Student: The target is an intein from Kordia.

Target sequence: MKKIYLILIFAFSILFSNAQQKKEIVFLFEDGKDALIENTNEYIYAINREHHFRYRKKDDKKTIVNYASIKNNIFTYETFLKLNKGKKFPDFFSEYTFLIYQKKNESSGFLIEVEKIWLVEEKIID

Starting binder sequence: MIEKILELIKENNLSLFIEGKISEEVLEEIIETFKEKLDEPDSIEEEVIIKGVKFKYRKKFGYFVFEDEKGNLAILRPKKQ

This is the structural model for those sequences.
């Protein structure tokens, strides 16, 4: 019994590791349409000034990339929601890694890994 | 979540983000004081004291941003329609 459970748990771990890498969703940051709020320990990005994401400075998950390397992962927030139509909101957010692209020059920019954060009134959803 | 805080933000068409531990009493005072300041322009950072708690406060992009000495955050804004 114990050895069977260990084998099954290990097999599930391998399957999840190989098949369950989170898909990347990139939002393009556009100053004005979107907003950035800089705090002592974190940045808060407001996509469409409505959908909030946090970058914790200590995470050091900010890189410089070419736009071409991420262009196939670009979504608007609305197309991201449409992609997940029929899934249980907000649980489907956990299936993804969210990134924000901040343009630096014509062909490159910062790619910043962020986490979805929820307003107080949004957290009441079961 | 505190039912009075939810009622206050609903009544005033506001949205609230909280990170860390900020008391209901402080949150109520933030909402009651700053709901009257929605039309004020963005500000530089300044110190404010709310129910005895010291915050770094600023208004940016219509957000009222409060950060206490421990790094707890409260951010208040008009609810986007």
């Amino acid at each position: 019994m114990k050895k069977i459970y260990l084998i099954l748990i290990f097999a599930f771990s391998i399957l999840f590791s190989n098949a369950q890498q989170k898909k990347e969703i990139v939002f393009l940051f556009e100053d004005g349409k979107d907003a950035l709020i800089e705090n002592t320990n974190e940045y808060i990005y407001a996509i469409n000034r409505e959908h909030h994401f946090r970058y914790r400075k200590k995470d050091d998950k900010k890189t410089i990339v070419n736009y071409a390397s991420i262009k196939n992962n670009i979504f608007t927030y609305e197309t991201f929601l449409k992609l997940n139509k029929g899934k249980k909101f907000p649980d489907f957010f956990s299936e993804y890694t969210f990134l924000i692209y901040q343009k630096k020059n014509e062909s490159s920019g910062f790619l910043i890994e962020v986490e979805k954060i929820w307003l107080v009134e949004e957290k009441i959803i079961d | 979540m505190i039912e009075k805080i939810l009622e206050l933000i609903k009544e005033n068409n506001l949205s609230l983000f909280i990170e860390g531990k900020i008391s209901e009493e402080v949150l109520e005072e933030i909402i009651e004081t700053f709901k009257e300041k929605l039309d004020e322009p963005d500000s530089i950072e300044e110190e404010v004291i709310i129910k005895g708690v010291k915050f770094k406060y600023r208004k940016k992009f219509g957000y009222f941003v409060f950060e206490d000495e421990k790094g707890n955050l409260a951010i208040l804004r008009p609810k986007k329609q």

Tutor: The complexes we discuss are computed models, so both structures and binding outcomes are predictions rather than measurements.

Student: In the first round, what would you expect the binder substitutions S15Y and F17H to do to binding strength?

Tutor: Probably weaken it greatly, according to the prediction. On the binder's first strand, S15 rests against target L119 and hydrogen bonds to target E121, while F17 lies against target I44 and I117. With both replaced, no reliable binding arrangement emerges. Tyrosine may crowd the serine's place, or histidine may be too polar for the isoleucines, but their effects cannot be separated. The starting design remains the reference, meaning the best so far, on which each round builds.

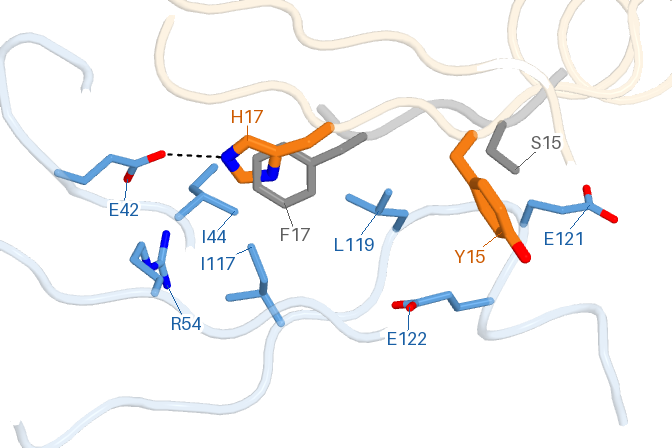
Binder substitutions S15Y and F17H near target I44, I117, L119 and E121, with old side chains gray, new ones orange and target residues blue. Here and below, any dashes link polar atoms that lie close in one sampled model; only those that persist from model to model count as bonds in the text.

Student: Tell me whether K79R affects how the binder binds the target.

Tutor: It doesn't appear to: predicted binding is about the same. Binder K79, in a loop, has no consistent partner, whereas arginine reaches target E121. Binder F17 and Y63 gain contacts too, but L6 and L16 lose their packing against target V120, so the changes may cancel. The reference stays.

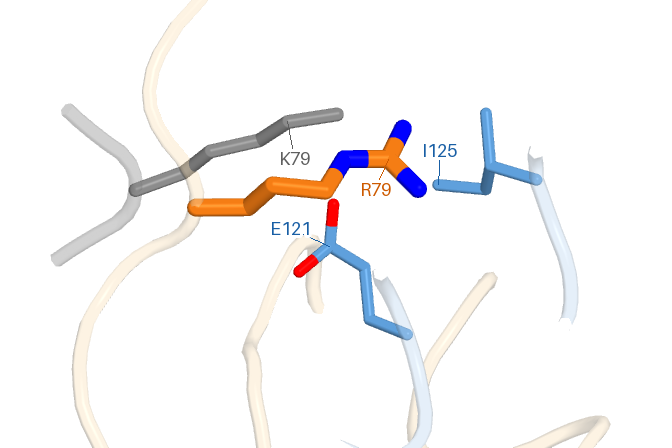
Binder substitution K79R with target E121 and I125.

Student: Comment on whether V65I favours or disfavours binding.

Tutor: It favours binding in the model. Binder V65, on the fourth strand, only grazes target I37 and N39. Isoleucine packs against I37, and binder Y63 gains a hydrogen bond to the backbone of target R49. The extra carbon plausibly fills a hydrophobic gap while preserving the branched shape that suits a strand. V65I joins the reference.

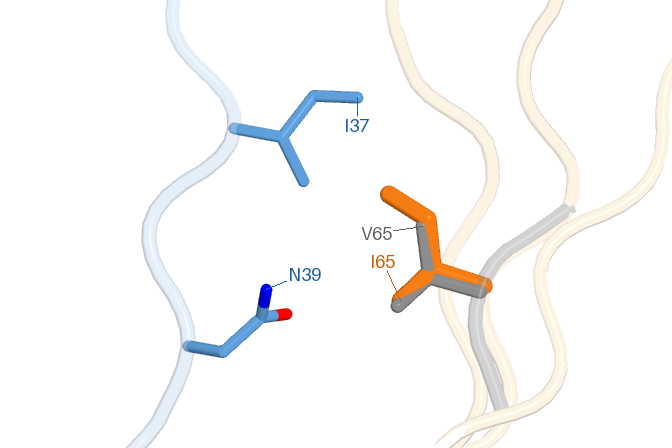
Binder substitution V65I with target I37 and N39.

Student: What would you expect L14A to do, if anything?

Tutor: I would expect weaker binding. Either side chain at this first-strand position merely brushes target E121. With alanine, however, binder S15 loses its hydrogen bond to E121 and binder L16 stops packing against target V120. Leucine may help position its neighbours, and the reference keeps it.

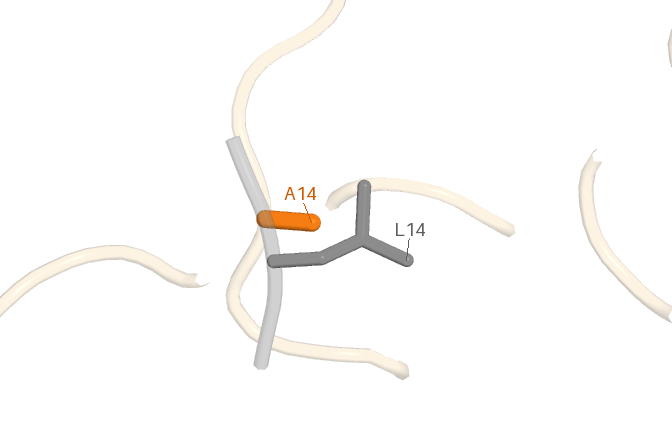
Binder substitution L14A, with no target residue close enough to draw.

Student: Does L73R affect binding?

Tutor: It seems to: predicted binding weakens sharply. Binder L73, on the fifth strand, sits against target N39 and E42. Arginine might look like a good partner for that glutamate, yet the variant cannot be placed on the target with confidence. Perhaps a long, charged side chain fits poorly in the space leucine occupies. L73 stays.

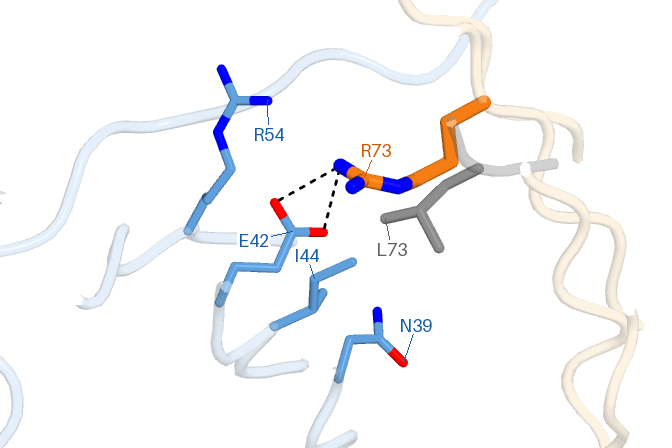
Binder substitution L73R with target N39, E42, I44 and R54.

Student: Does R77H favour or disfavour binding?

Tutor: It strongly disfavours predicted binding. Binder R77, also on the fifth strand, hydrogen bonds to the backbone of target R49, and the histidine variant gives no dependable complex. Histidine is shorter and usually uncharged, so it may be unable to supply that bond. The reference retains R77.

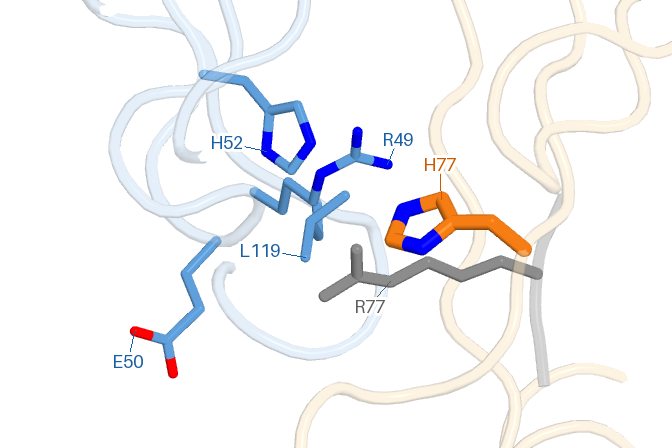
Binder substitution R77H with target R49, E50, H52 and L119.

Student: What should K79E do to binding strength?

Tutor: Probably weaken it, going by the model. In this reference, binder K79 just reaches target E121, while glutamate makes no lasting contact. Binder S15 also loses its hydrogen bond to E121, and L16 and I18 lose their packing on target V120. Repulsion between the two glutamates could be unsettling this region. The substitution is dropped.

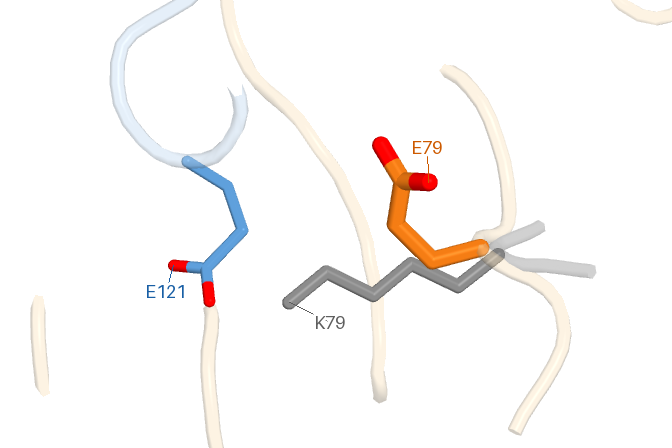
Binder substitution K79E with target E121.

Student: Tell me whether L14Y together with Y63R affects binding.

Tutor: It seems to: computed binding is far weaker. Binder L14 hardly meets the target, but Y63, on the fourth strand, packs against target I37, A46 and H52, and hydrogen bonds to H52 and the R49 backbone. The double variant has no trustworthy placement. Losing that ring is a plausible cause, though L14Y may contribute. Neither is kept.

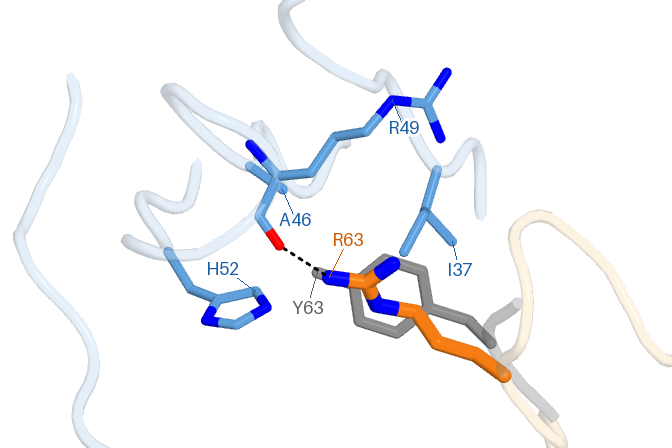
Binder substitution Y63R with target I37, A46, R49 and H52.

Student: Comment on whether R58L helps or hinders binding.

Tutor: It does neither appreciably in the prediction. Binder R58, on the third strand, hydrogen bonds to target N39 and the backbone of E38. Leucine exchanges those bonds for hydrophobic contact with target I37. Elsewhere, binder E45 gains a hydrogen bond to target T40, while some packing on target V120 and I44 disappears. It looks like an even trade, and the reference is unchanged.

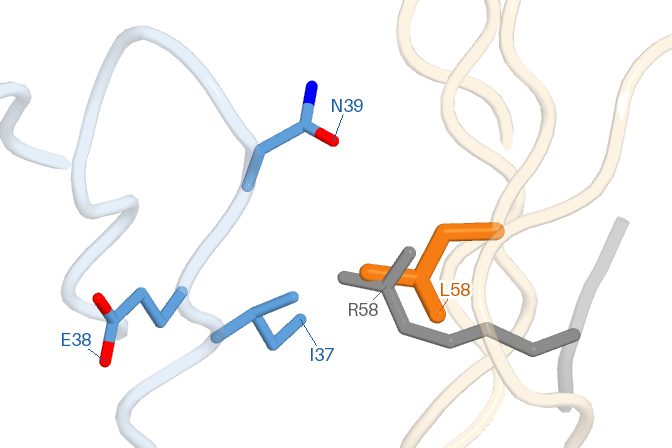
Binder substitution R58L with target I37, E38 and N39.

Student: What would you expect from Y63F?

Tutor: Much weaker binding is predicted. Phenylalanine keeps the ring that lies against target I37, A46 and H52, but lacks the hydroxyl, and no convincing complex results. This suggests that tyrosine's hydrogen bonding, to target H52 and the R49 backbone, matters beyond its packing. Binder Y63 stays.

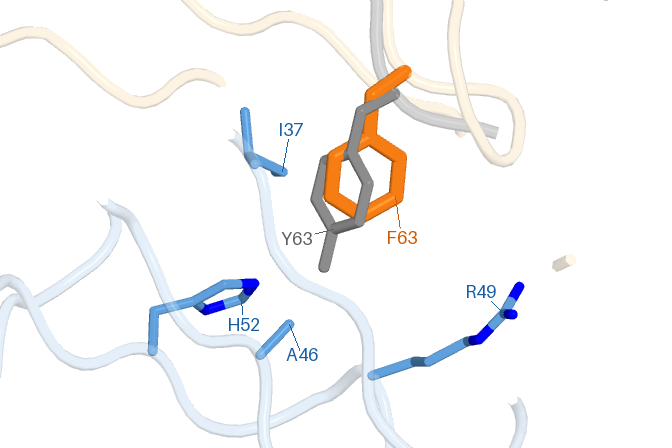
Binder substitution Y63F laid onto the earlier design's pose, with target I37, A46, R49 and H52.

Student: Do I18S and I65V together affect binding?

Tutor: They seem to: modelled binding falls steeply. Binder I18 packs against target V120, and binder I65 against target I37. With both shortened, the binder's position becomes uncertain. I65V undoes an earlier gain, and I18S puts a small polar group beside a hydrophobic partner, so both could hurt, in unknown proportions. Both isoleucines remain.

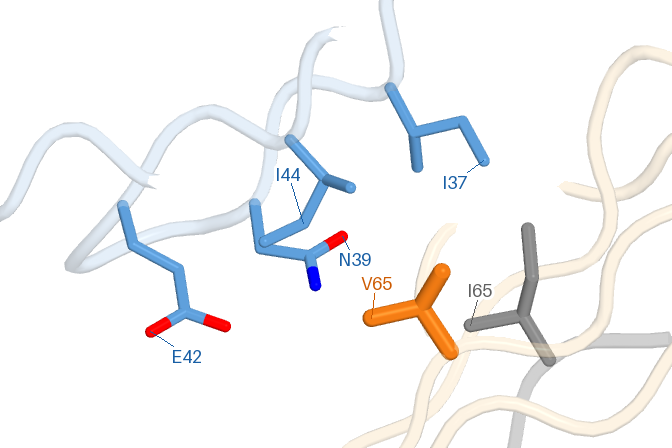
Binder substitution I65V with target I37, N39, E42 and I44.

Student: Does K79R favour or disfavour binding now that the reference carries I65?

Tutor: It favours predicted binding. Arginine packs against target E121, which lysine only skims. Binder E19 gains contact with target E42, although binder Y63 loses its bond to the target R49 backbone. This time the packing on target V120 survives, which may explain why the same substitution fares differently in this background. K79R enters the reference.

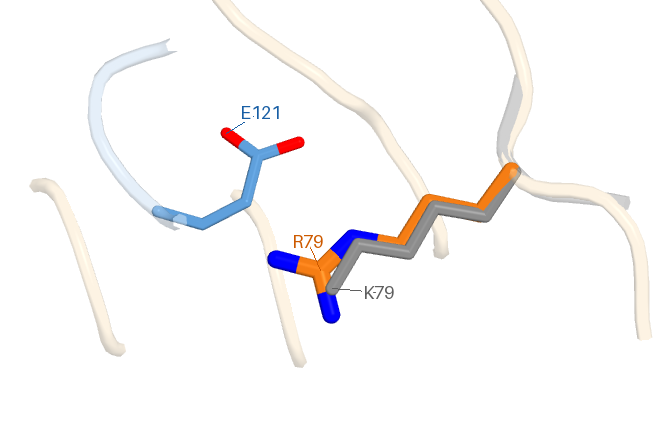
Binder substitution K79R with target E121.

Student: What would K60F do to binding strength, if anything?

Tutor: Probably weaken it, the prediction says. Binder K60, on the third strand, has no regular target contact, and phenylalanine only glances off target L36 and I37. Binder Y63 gains contacts, but L6, L16 and I18 all lose their packing against target V120. The new ring apparently offers too little to cover that loss, so K60 stays.

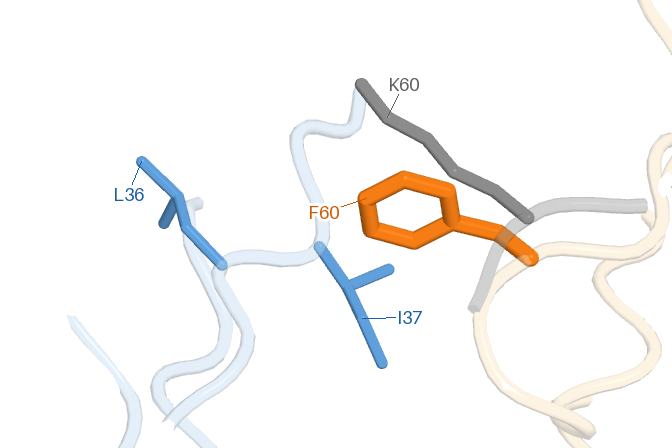
Binder substitution K60F with target L36 and I37.

Student: Tell me whether F17V affects binding.

Tutor: It seems to: predicted binding improves. Its own contacts don't explain this, since phenylalanine packs against target I44 and I117 while valine only lightly touches target H52, I117 and L119. The benefit may be indirect: binder E19 now meets target I117, binder Y63 regains its bond to the target R49 backbone, and binder R79 forms a salt bridge with target E121. F17V is carried forward.

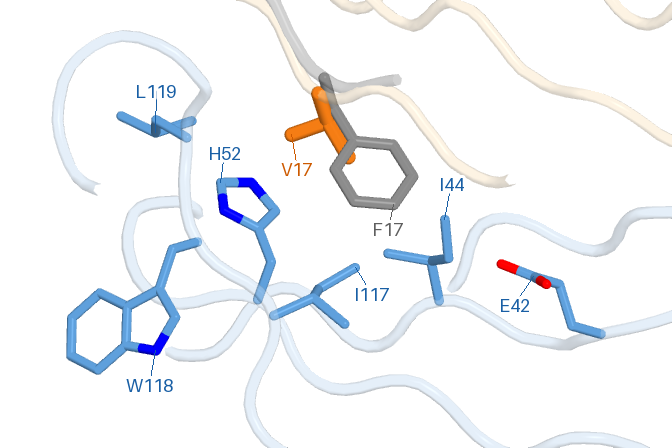
Binder substitution F17V with target I44, H52, I117 and L119.

Student: Comment on whether Y63W favours or disfavours binding.

Tutor: It heavily disfavours binding in the model. Tryptophan lies against target A35, I37, A46 and R49, but gives up the packing on target H52 and both of tyrosine's hydrogen bonds. Binder R58 also loses its bond to target N39. Taken with Y63F, this suggests that the site needs both a ring and a suitably placed hydroxyl. The reference keeps tyrosine.

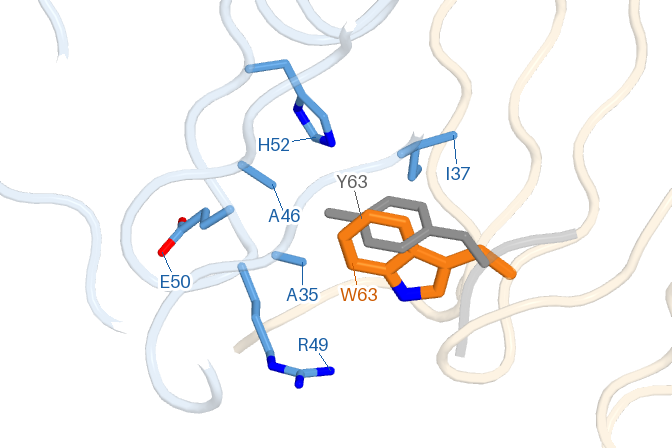
Binder substitution Y63W with target A35, I37, A46, R49 and H52.

Student: What would you expect I9L and V17Y to do together?

Tutor: Probably strengthen binding, by the prediction. In the binder's first helix, I9 packs against target E121, whereas leucine only brushes V120 and E121. Binder Y17 restores the packing on target I44 and I117 that valine lacks, while binder S15 and E19 shed some contacts. The ring may help, but valine outperforms phenylalanine, which has those same partners, so that packing alone is an incomplete explanation. Neither substitution can take sole credit, and both join the reference.

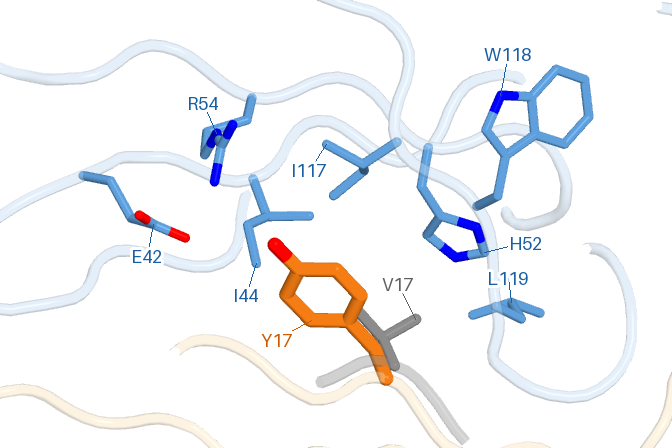
Binder substitution V17Y with target I44, H52, I117 and L119.

Student: Does S43G affect binding?

Tutor: It doesn't appear to in the prediction. Neither serine nor glycine in this binder loop keeps contact with the target. Binder K56 loses its hydrogen bond to target T40, with little apparent cost. The reference retains S43.

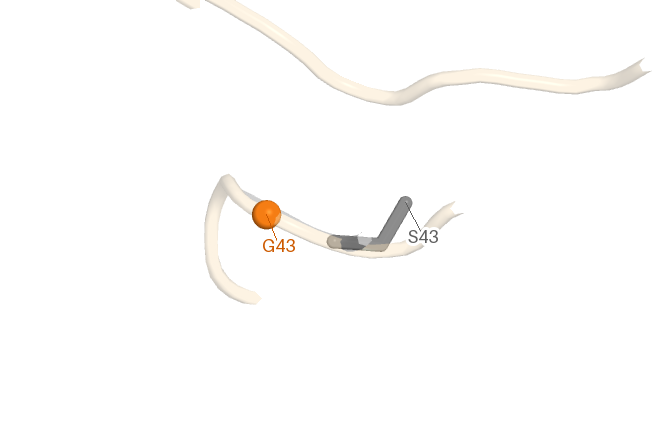
Binder substitution S43G, with no target residue near enough to show.

Student: Which design is best overall?

Tutor: The one carrying I9L, F17Y, V65I and K79R. It is predicted to bind far better than the start, and its interface is modelled with confidence.

Final binder sequence: MIEKILELLKENNLSLYIEGKISEEVLEEIIETFKEKLDEPDSIEEEVIIKGVKFKYRKKFGYFIFEDEKGNLAILRPRKQ

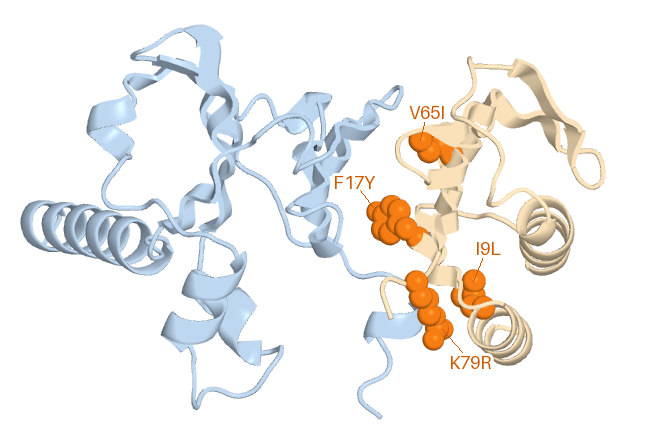
The whole final complex, with the target pale blue, the binder pale orange and side chains that differ from the start as orange spheres.

Student: What does this target want from a binder?

Tutor: The predictions favour hydrophobic cover for target V120, supplied by binder L6, L16 and I18. L16 also bonds to V120 backbone to backbone, and binder S15 hydrogen bonds to target E121. Around target I37 and H52, they favour isoleucine at binder position 65 and, very specifically, tyrosine at 63. They also prefer leucine at 73, against target N39 and E42, and arginine at 77, reaching the target R49 backbone.

Binder position 17 is more flexible, accepting valine or, alongside L9, tyrosine. Arginine at 79 helps once I65 is present, although its contact with target E121 is not a steady feature of the final model.

The predictions argue against replacing binder Y63 even with another aromatic, trimming L14 to alanine, or placing arginine at 73, histidine at 77, glutamate at 79 or phenylalanine at 60. They favour new contacts that leave the existing packing on target V120 intact.